# A nanobody against a YbjN domain-containing protein

The starting design is a 124-residue nanobody that lays all three CDR loops against its target, a YbjN domain-containing protein from Bacteria candidate phyla. Every structure and effect on binding here is a computed estimate, not a measurement.

Target: MFNKKQQAQKDGLDIVYYEKMVNDLLSSFGLDPEKCRHRPRTLWSAYRGSALVYIDIFKLEDIDYIEISCPIMLLPSRNLLVFYKKLLEFNYQLMGVKFFVRDQWVYLAENRGLKGLDSDELKGMIERVSYHADRLDEALIEEFKSQTD

Starting nanobody: EVQLVESGGGLVRAGGSLRLSCAASLRSDNLGLYTMGWFRQDPGKEREFVAAIFLFNGSTSYPDSVKGRFTISKDNARNAVYLQMNNLKPEDTAVYYCAVAPGPYTSPEGYDYWGQGTQVTVSS

Computed backbone of the complex, before any changes:
């Protein structure tokens, strides 16, 4: 069972450094990082155009990660086999980003190990995820019009 | 910090209706970046998902057990959501909890803040 919540563990990686990097980037977009922050998590969200973007720093099996994600749509209630195949086909076509399903929702996301991340790569991750989310969400929603409940 | 206050619980006869309210005191103006949800729990059992609204786009989710009978809605005056419960059944008896998540979760693990709960009792 994976737990993305931050543990009360001391480690050698300076998470505060990376929090500052995220805060500085959000400030450069004209945003207030504290208003974007979802405590108690190391999690922020903000609009990038019409897309809602989440930035999540978390620890999994003693490794720190960062994930940029956009929620796309509720999982359709019918034709799930066709829908899942479509998502897998997109995952093959896309570079650096992937679809996944969590709690009845479809997301588009990119993640990597936190160590060694710099501001240019963080900005690139945000731009890639938001660009592909914006480009692909209408096509998926239109093709799968069935009620999601 | 987020504080949640539920209200509207009580005793009602089967077939009746109740409207639960949840007022959130969020530190941020960004309520639209959250999901507000309702869960219910019988003693000794796990919390059961009842309804959620993703405030970003108004998308709602319900399990089959309440679909068509319960409706979650947001207050345009902001910082509150409601759960309209119609055609109540004795099996709807439970403590109902309001909760807040930073995204469109339907499982309890995704919710970081919880209210203290309000009792709903449906008598036959």
């Amino acid at each position: 069972m994976f737990n993305k919540k931050q543990q009360a563990q001391k480690d050698g990686l300076d998470i505060v450094y990376y929090e500052k990097m995220v805060n500085d980037l959000l400030s450069s977009f004209g945003l207030d990082p504290e208003k974007c922050r979802h405590r108690p998590r190391t999690l922020w969200s903000a609009y990038r155009g019409s897309a809602l973007v989440y930035i999540d720093i978390f620890k999994l099996e003693d490794i720190d990660y960062i994930e940029i994600s956009c929620p796309i749509m509720l999982l359709p209630s019918r034709n799930l086999l066709v829908f899942y195949k479509k998502l897998l086909e997109f995952n093959y076509q896309l570079m650096g980003v992937k679809f996944f399903v969590r709690d009845q929702w479809v997301y588009l996301a990119e993640n990597r190990g936190l160590k060694g991340l710099d501001s240019d790569e963080l900005k690139g991750m945000i731009e890639r995820v938001s660009y592909h989310a914006d480009r692909l969400d209408e096509a998926l929603i239109e093709e799968f019009k069935s009620q999601t409940d | 910090e987020v504080q949640l206050v539920e209200s509207g619980g009580g005793l009602v006869r089967a077939g009746g209706s109740l409207r639960l309210s949840c007022a959130a005191s969020l530190r941020s103006d960004n309520l639209g970046l959250y999901t507000m949800g309702w869960f219910r729990q019988d003693p000794g059992k796990e919390r059961e998902f009842v309804a959620a609204i993703f405030l970003f786009n108004g998308s709602t989710s319900y399990p089959d057990s309440v679909k068509g009978r319960f409706t979650i809605s947001k207050d345009n005056a902001r910082n509150a959501v409601y759960l309209q419960m119609n055609n109540l059944k004795p099996e709807d008896t439970a403590v109902y909890y309001c909760a807040v998540a930073p995204g469109p979760y339907t499982s309890p693990e995704g919710y970081d803040y919880w209210g203290q709960g309000t009792q709903v009792t449906v008598s036959s």

Numbering is sequential along each chain, with no antibody scheme. CDR1 reaches the target's Lys35, His38 and Tyr47. CDR2 rests on a hydrophobic patch formed by the target's Leu52, Pro71, Leu74 and Trp105, and CDR3 stretches from the target's Arg39 and Arg41 to its Asp103. Each mutant is built on and compared with the reference, the best design so far.

## Across the three loops

What does N30T+S59A+T60A+Y105R, spanning all three CDRs, do? It is predicted to bind better and becomes the reference. Binder position 30 loses its hydrogen bond to the backbone of the target's Lys35, while Gly32 gains a backbone bond to the target's Tyr47. Ala59 still rests on the target's Leu74 and Trp105, and position 60 remains peripheral. Arg105 replaces tyrosine's hydrogen bond and packing against the target's Arg102 with a like-charge pairing. These contacts do not explain the gain, and no single mutation can be credited.

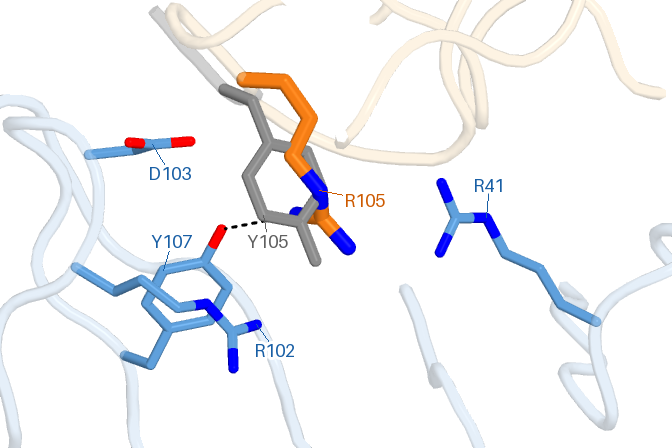
Y105R near the target's Arg41, Arg102 and Asp103, with the old side chain gray, the new one orange and target residues blue. Throughout, dashed lines are the polar contacts of just the one model drawn; the description keeps to bonds found in a majority of the models.

## CDR3

How does G103N+P104I+G110S+Y111F fare? Computed binding goes down sharply, and no reliable pose emerges. In the reference, Pro104 sits against the target's Pro71 and Trp105, while the other three positions only graze the target. Replacing two glycines and a proline may upset the loop's shape, but the effects cannot be separated.

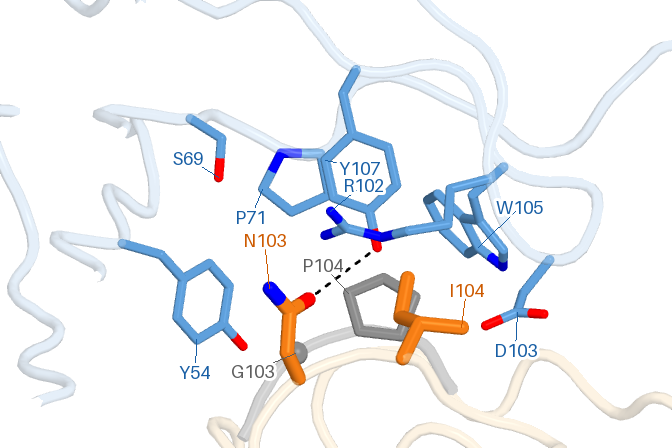
P104I and G103N near the target's Tyr54, Pro71, Trp105 and Tyr107.

What follows from P102L? It is predicted to destabilize the complex greatly, and the nanobody cannot be placed with confidence. Pro102 nestles against the target's His38 and Leu43. Leucine is also hydrophobic, so the loss probably reflects its greater bulk or the missing backbone restraint of proline.

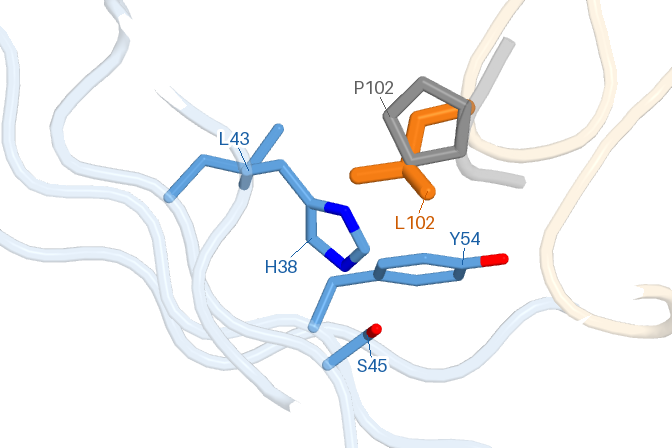
P102L beside the target's His38, Leu43 and Tyr54.

What is the effect of E109Q? Computed binding is essentially unchanged, and the reference stays. Both residues hydrogen-bond to the target's Arg41 through their backbone, which may be why the charge matters little.

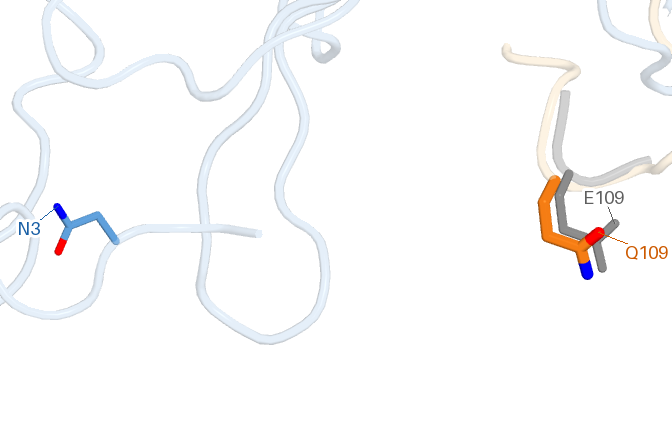
E109Q with the target's Asn3.

## CDR1 and CDR3 against the strands

How does L33G, in CDR1, compare? It is expected to enhance affinity and is carried forward. The leucine's packing on the target's Ser45, Ala46 and Tyr47 disappears, but the backbone hydrogen bond to the target's Tyr54 survives. The binder's Ser28 and Asp29 now bond to the backbone of the target's Lys35. Removing the side chain seems to let CDR1 settle closer.

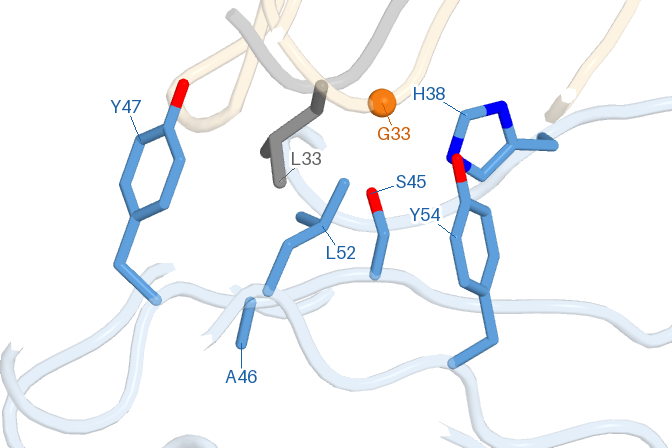
L33G beside the target's Ser45, Ala46, Tyr47 and Tyr54.

What does P102V do in CDR3? It is predicted to bind worse and is dropped. Valine keeps the contacts with the target's His38 and Leu43 but trades Arg41 for Tyr54. The binder's Gly110 also loses its bond to that arginine, and Asp112 its packing there. As with leucine, the result suggests that proline's compact ring positions the loop.

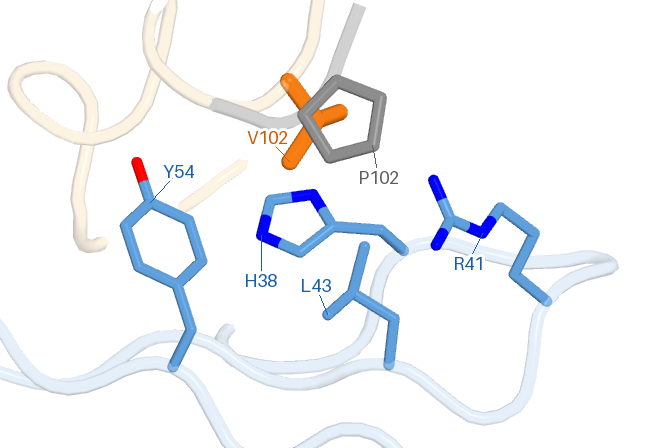
P102V among the target's His38, Arg41, Leu43 and Tyr54.

And P104D, two residues along? It is inferior by the score and is set aside. Aspartate still touches the target's Trp105 and adds a hydrogen bond to the target's Tyr107. That bond apparently does not repay losing a rigid, nonpolar ring beside the tryptophan.

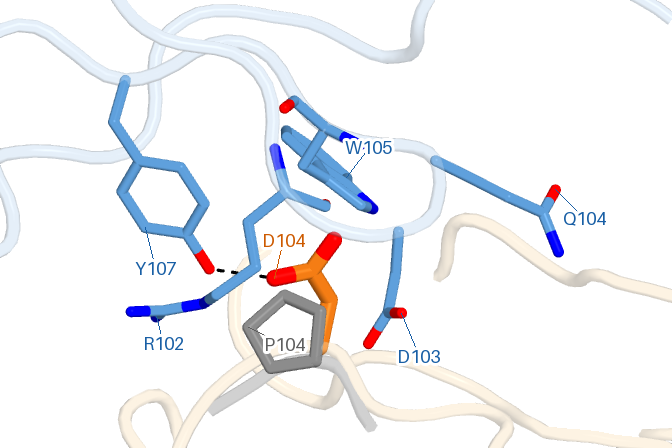
P104D near the target's Arg102, Trp105 and Tyr107.

## The hydrophobic patch and neighboring loops

Where does S28R+D29F+F54V+G110L, spread over all three CDRs, stand? It is expected to reduce affinity greatly and is not kept. Binder positions 28 and 29 lose their bonds to the target's Lys35, and Thr30 loses the hold it has by now on the target's Ser45. Phe54 spans the target's Leu52, Pro71 and Trp105, whereas valine reaches only the tryptophan. Leu110 preserves the backbone bond to the target's Arg41. Both the CDR1 and CDR2 losses could contribute.

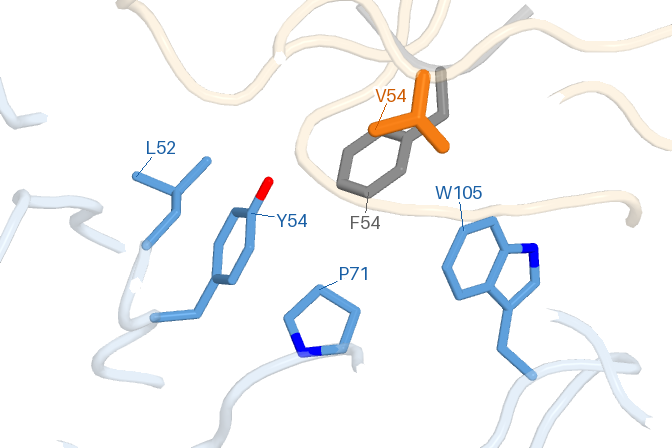
F54V near the target's Leu52, Pro71 and Trp105.

What comes of G33I+Y34Q+F54V+G103M? This mutant is predicted to bind far worse, so the reference holds. Binder positions 33 and 103 both lose backbone bonds to the target's Tyr54, although Pro102 gains one and Met103 packs there. Gln34 only brushes the target's His38, on which tyrosine rests, and Val54 again covers less of the patch. F54V appears in both of these mutants but never alone, so its share is uncertain.

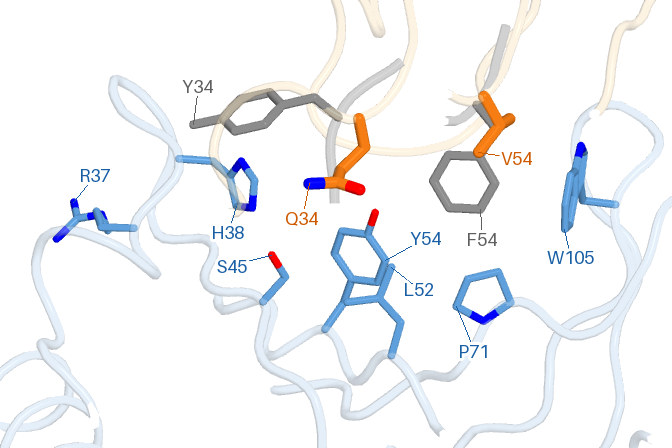
F54V and Y34Q near the target's His38, Leu52, Pro71 and Trp105.

## The rim of the interface

What happens with Y113F, at the end of CDR3? Computed binding stays about level, and the mutation is not adopted. Without the hydroxyl, the hydrogen bond to the backbone of the target's Arg39 is gone and the ring makes only glancing contact. This interaction seems to contribute little.

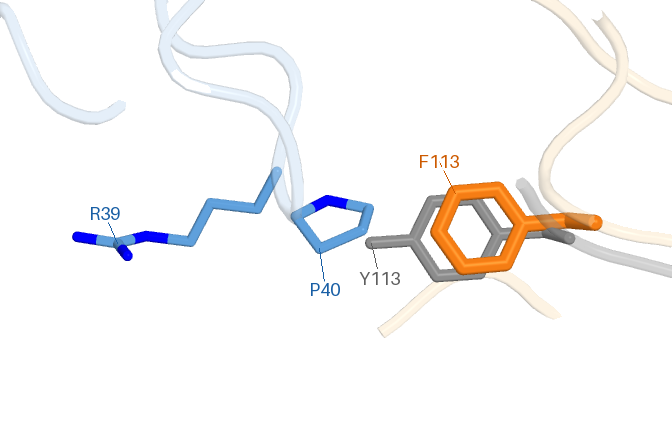
Y113F beside the target's Arg39 and Pro40.

How does R27Q, in CDR1, turn out? Computed binding goes up, making this mutant the reference. Both side chains merely skim the target's Lys35, and the binder's Thr30 loses one hydrogen bond to the target's Ser45, so direct contacts do not account for the gain. Removing a positive charge near a basic part of the target is a plausible reason.

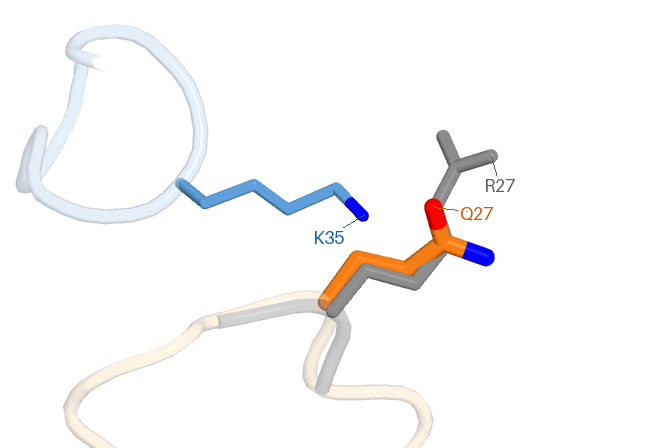
R27Q near the target's Lys35.

What does T30S change in the same loop? It is predicted to destabilize the complex and is discarded. Threonine bonds to the backbone of the target's Ser45 and packs along Ser45, Ala46 and Tyr47. Serine bonds to the backbone of the target's Lys35 instead, and the binder's Asp29 and Gly32 lose backbone bonds, though Asp29 gains a salt bridge. Threonine's methyl group probably helps seat the loop on the strand.

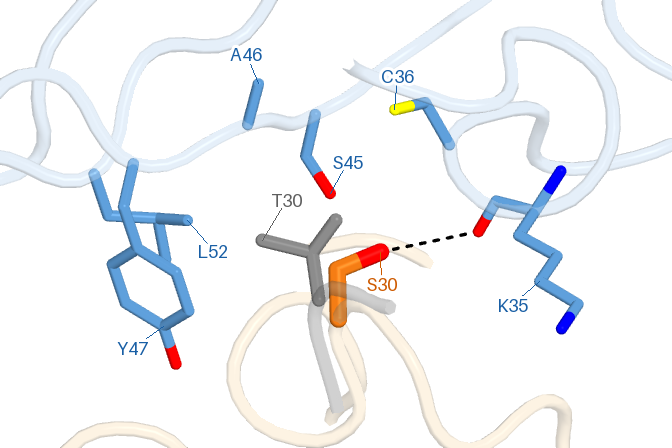
T30S near the target's Lys35, Ser45, Ala46 and Tyr47.

How does S107D, in CDR3, compare? It is about equal by the score, leaving the reference in place. Serine has no lasting contact here, and aspartate lies near the target's like-charged Asp103. Exposure to solvent may soften that repulsion.

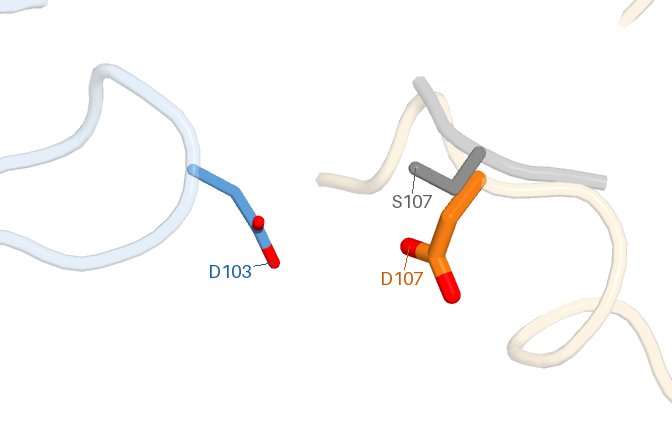
S107D near the target's Asp103.

## Around the target's Tyr54

What does F54R+P102V+G103F+P104D do across CDR2 and CDR3? It is far inferior by the score and is not retained. Arg54 hydrogen-bonds to the target's Tyr54 and Tyr107 but abandons the target's Leu52 and Pro71. Val102 leaves the target's Arg41, Phe103 swaps a backbone bond for packing, and Asp104 stays on the target's Trp105. Each proline replacement is unfavorable alone, so the loss cannot simply be assigned to the arginine.

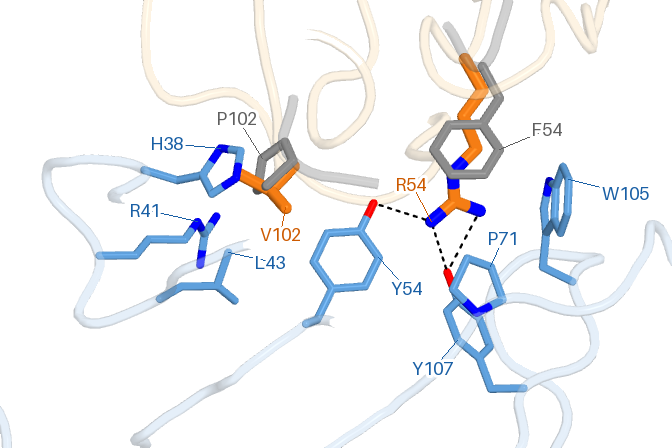
F54R and P102V near the target's His38, Tyr54, Pro71 and Trp105.

What is the result of G33E, in CDR1? It is expected to reduce affinity, and glycine stays. Glutamate keeps the backbone bond to the target's Tyr54, bonds to its Ser45 and packs on its Tyr47 and Leu52. Yet the binder's Ser28 and Asp29 lose the bonds to the target's Lys35 that appeared when leucine was removed. A side chain here seems to cost CDR1 more than it contributes.

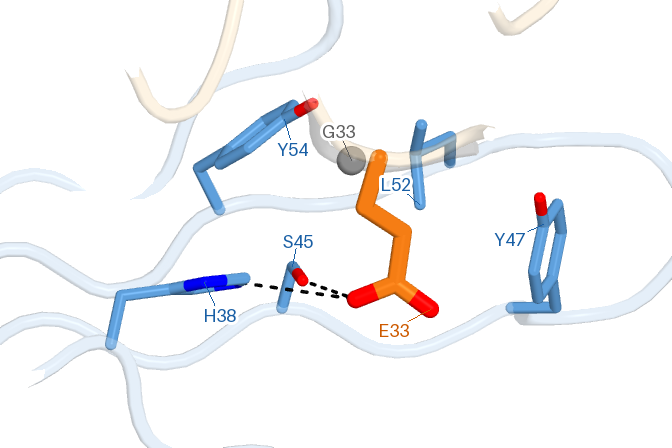
G33E among the target's Ser45, Tyr47, Leu52 and Tyr54.

How does G103F fare on its own in CDR3? It is predicted to bind about equally well and is not carried forward. The backbone bond to the target's Tyr54 gives way to ring packing on the target's Arg41, Leu43 and Tyr54, apparently an even trade. This position can therefore accept bulk.

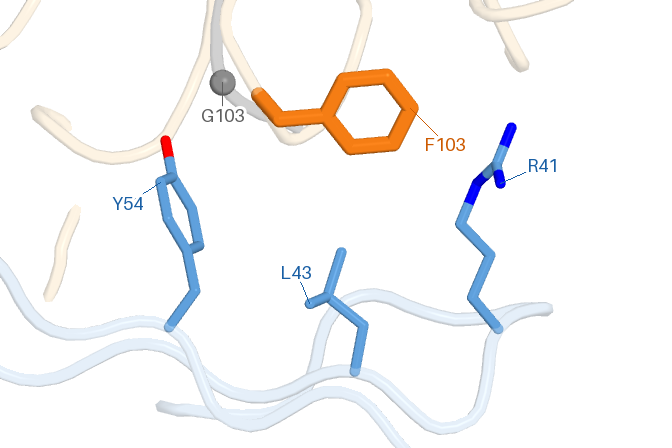
G103F against the target's Arg41, Leu43 and Tyr54.

## The whole interface

The best design carries R27Q+N30T+L33G+S59A+T60A+Y105R. It has a confidently modelled interface and is predicted to bind far better than the starting nanobody.

Final nanobody: EVQLVESGGGLVRAGGSLRLSCAASLQSDTLGGYTMGWFRQDPGKEREFVAAIFLFNGAASYPDSVKGRFTISKDNARNAVYLQMNNLKPEDTAVYYCAVAPGPRTSPEGYDYWGQGTQVTVSS

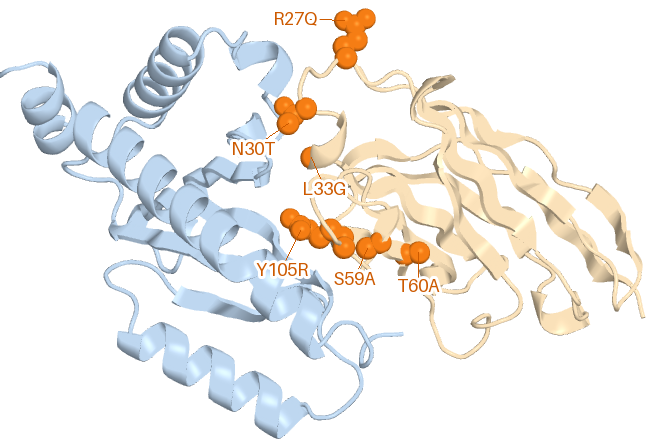
The final complex, with the target pale blue, the binder pale orange and the side chains that differ from the start as orange spheres.

Against this target, the predictions favor a CDR1 whose backbone lies close to the target's Lys35, Tyr47 and Tyr54. On the binder, that means neutral glutamine over arginine at 27, threonine over serine at 30 and glycine at 33. In CDR2, Phe54 and Phe56 cover the hydrophobic patch, and an aromatic ring at 54 looks worth keeping, although it is only ever replaced alongside other mutations. In CDR3, the predictions favor prolines at 102 and 104, against the target's His38 and Trp105 respectively, while the untested Asp112 supplies a salt bridge to the target's Arg41.

Binder positions 103, 107, 109 and 113 tolerate the single mutations tried. The changes to avoid are adding bulk at 33, replacing either proline, and giving up backbone bonds or snug nonpolar packing for an extra polar side-chain contact.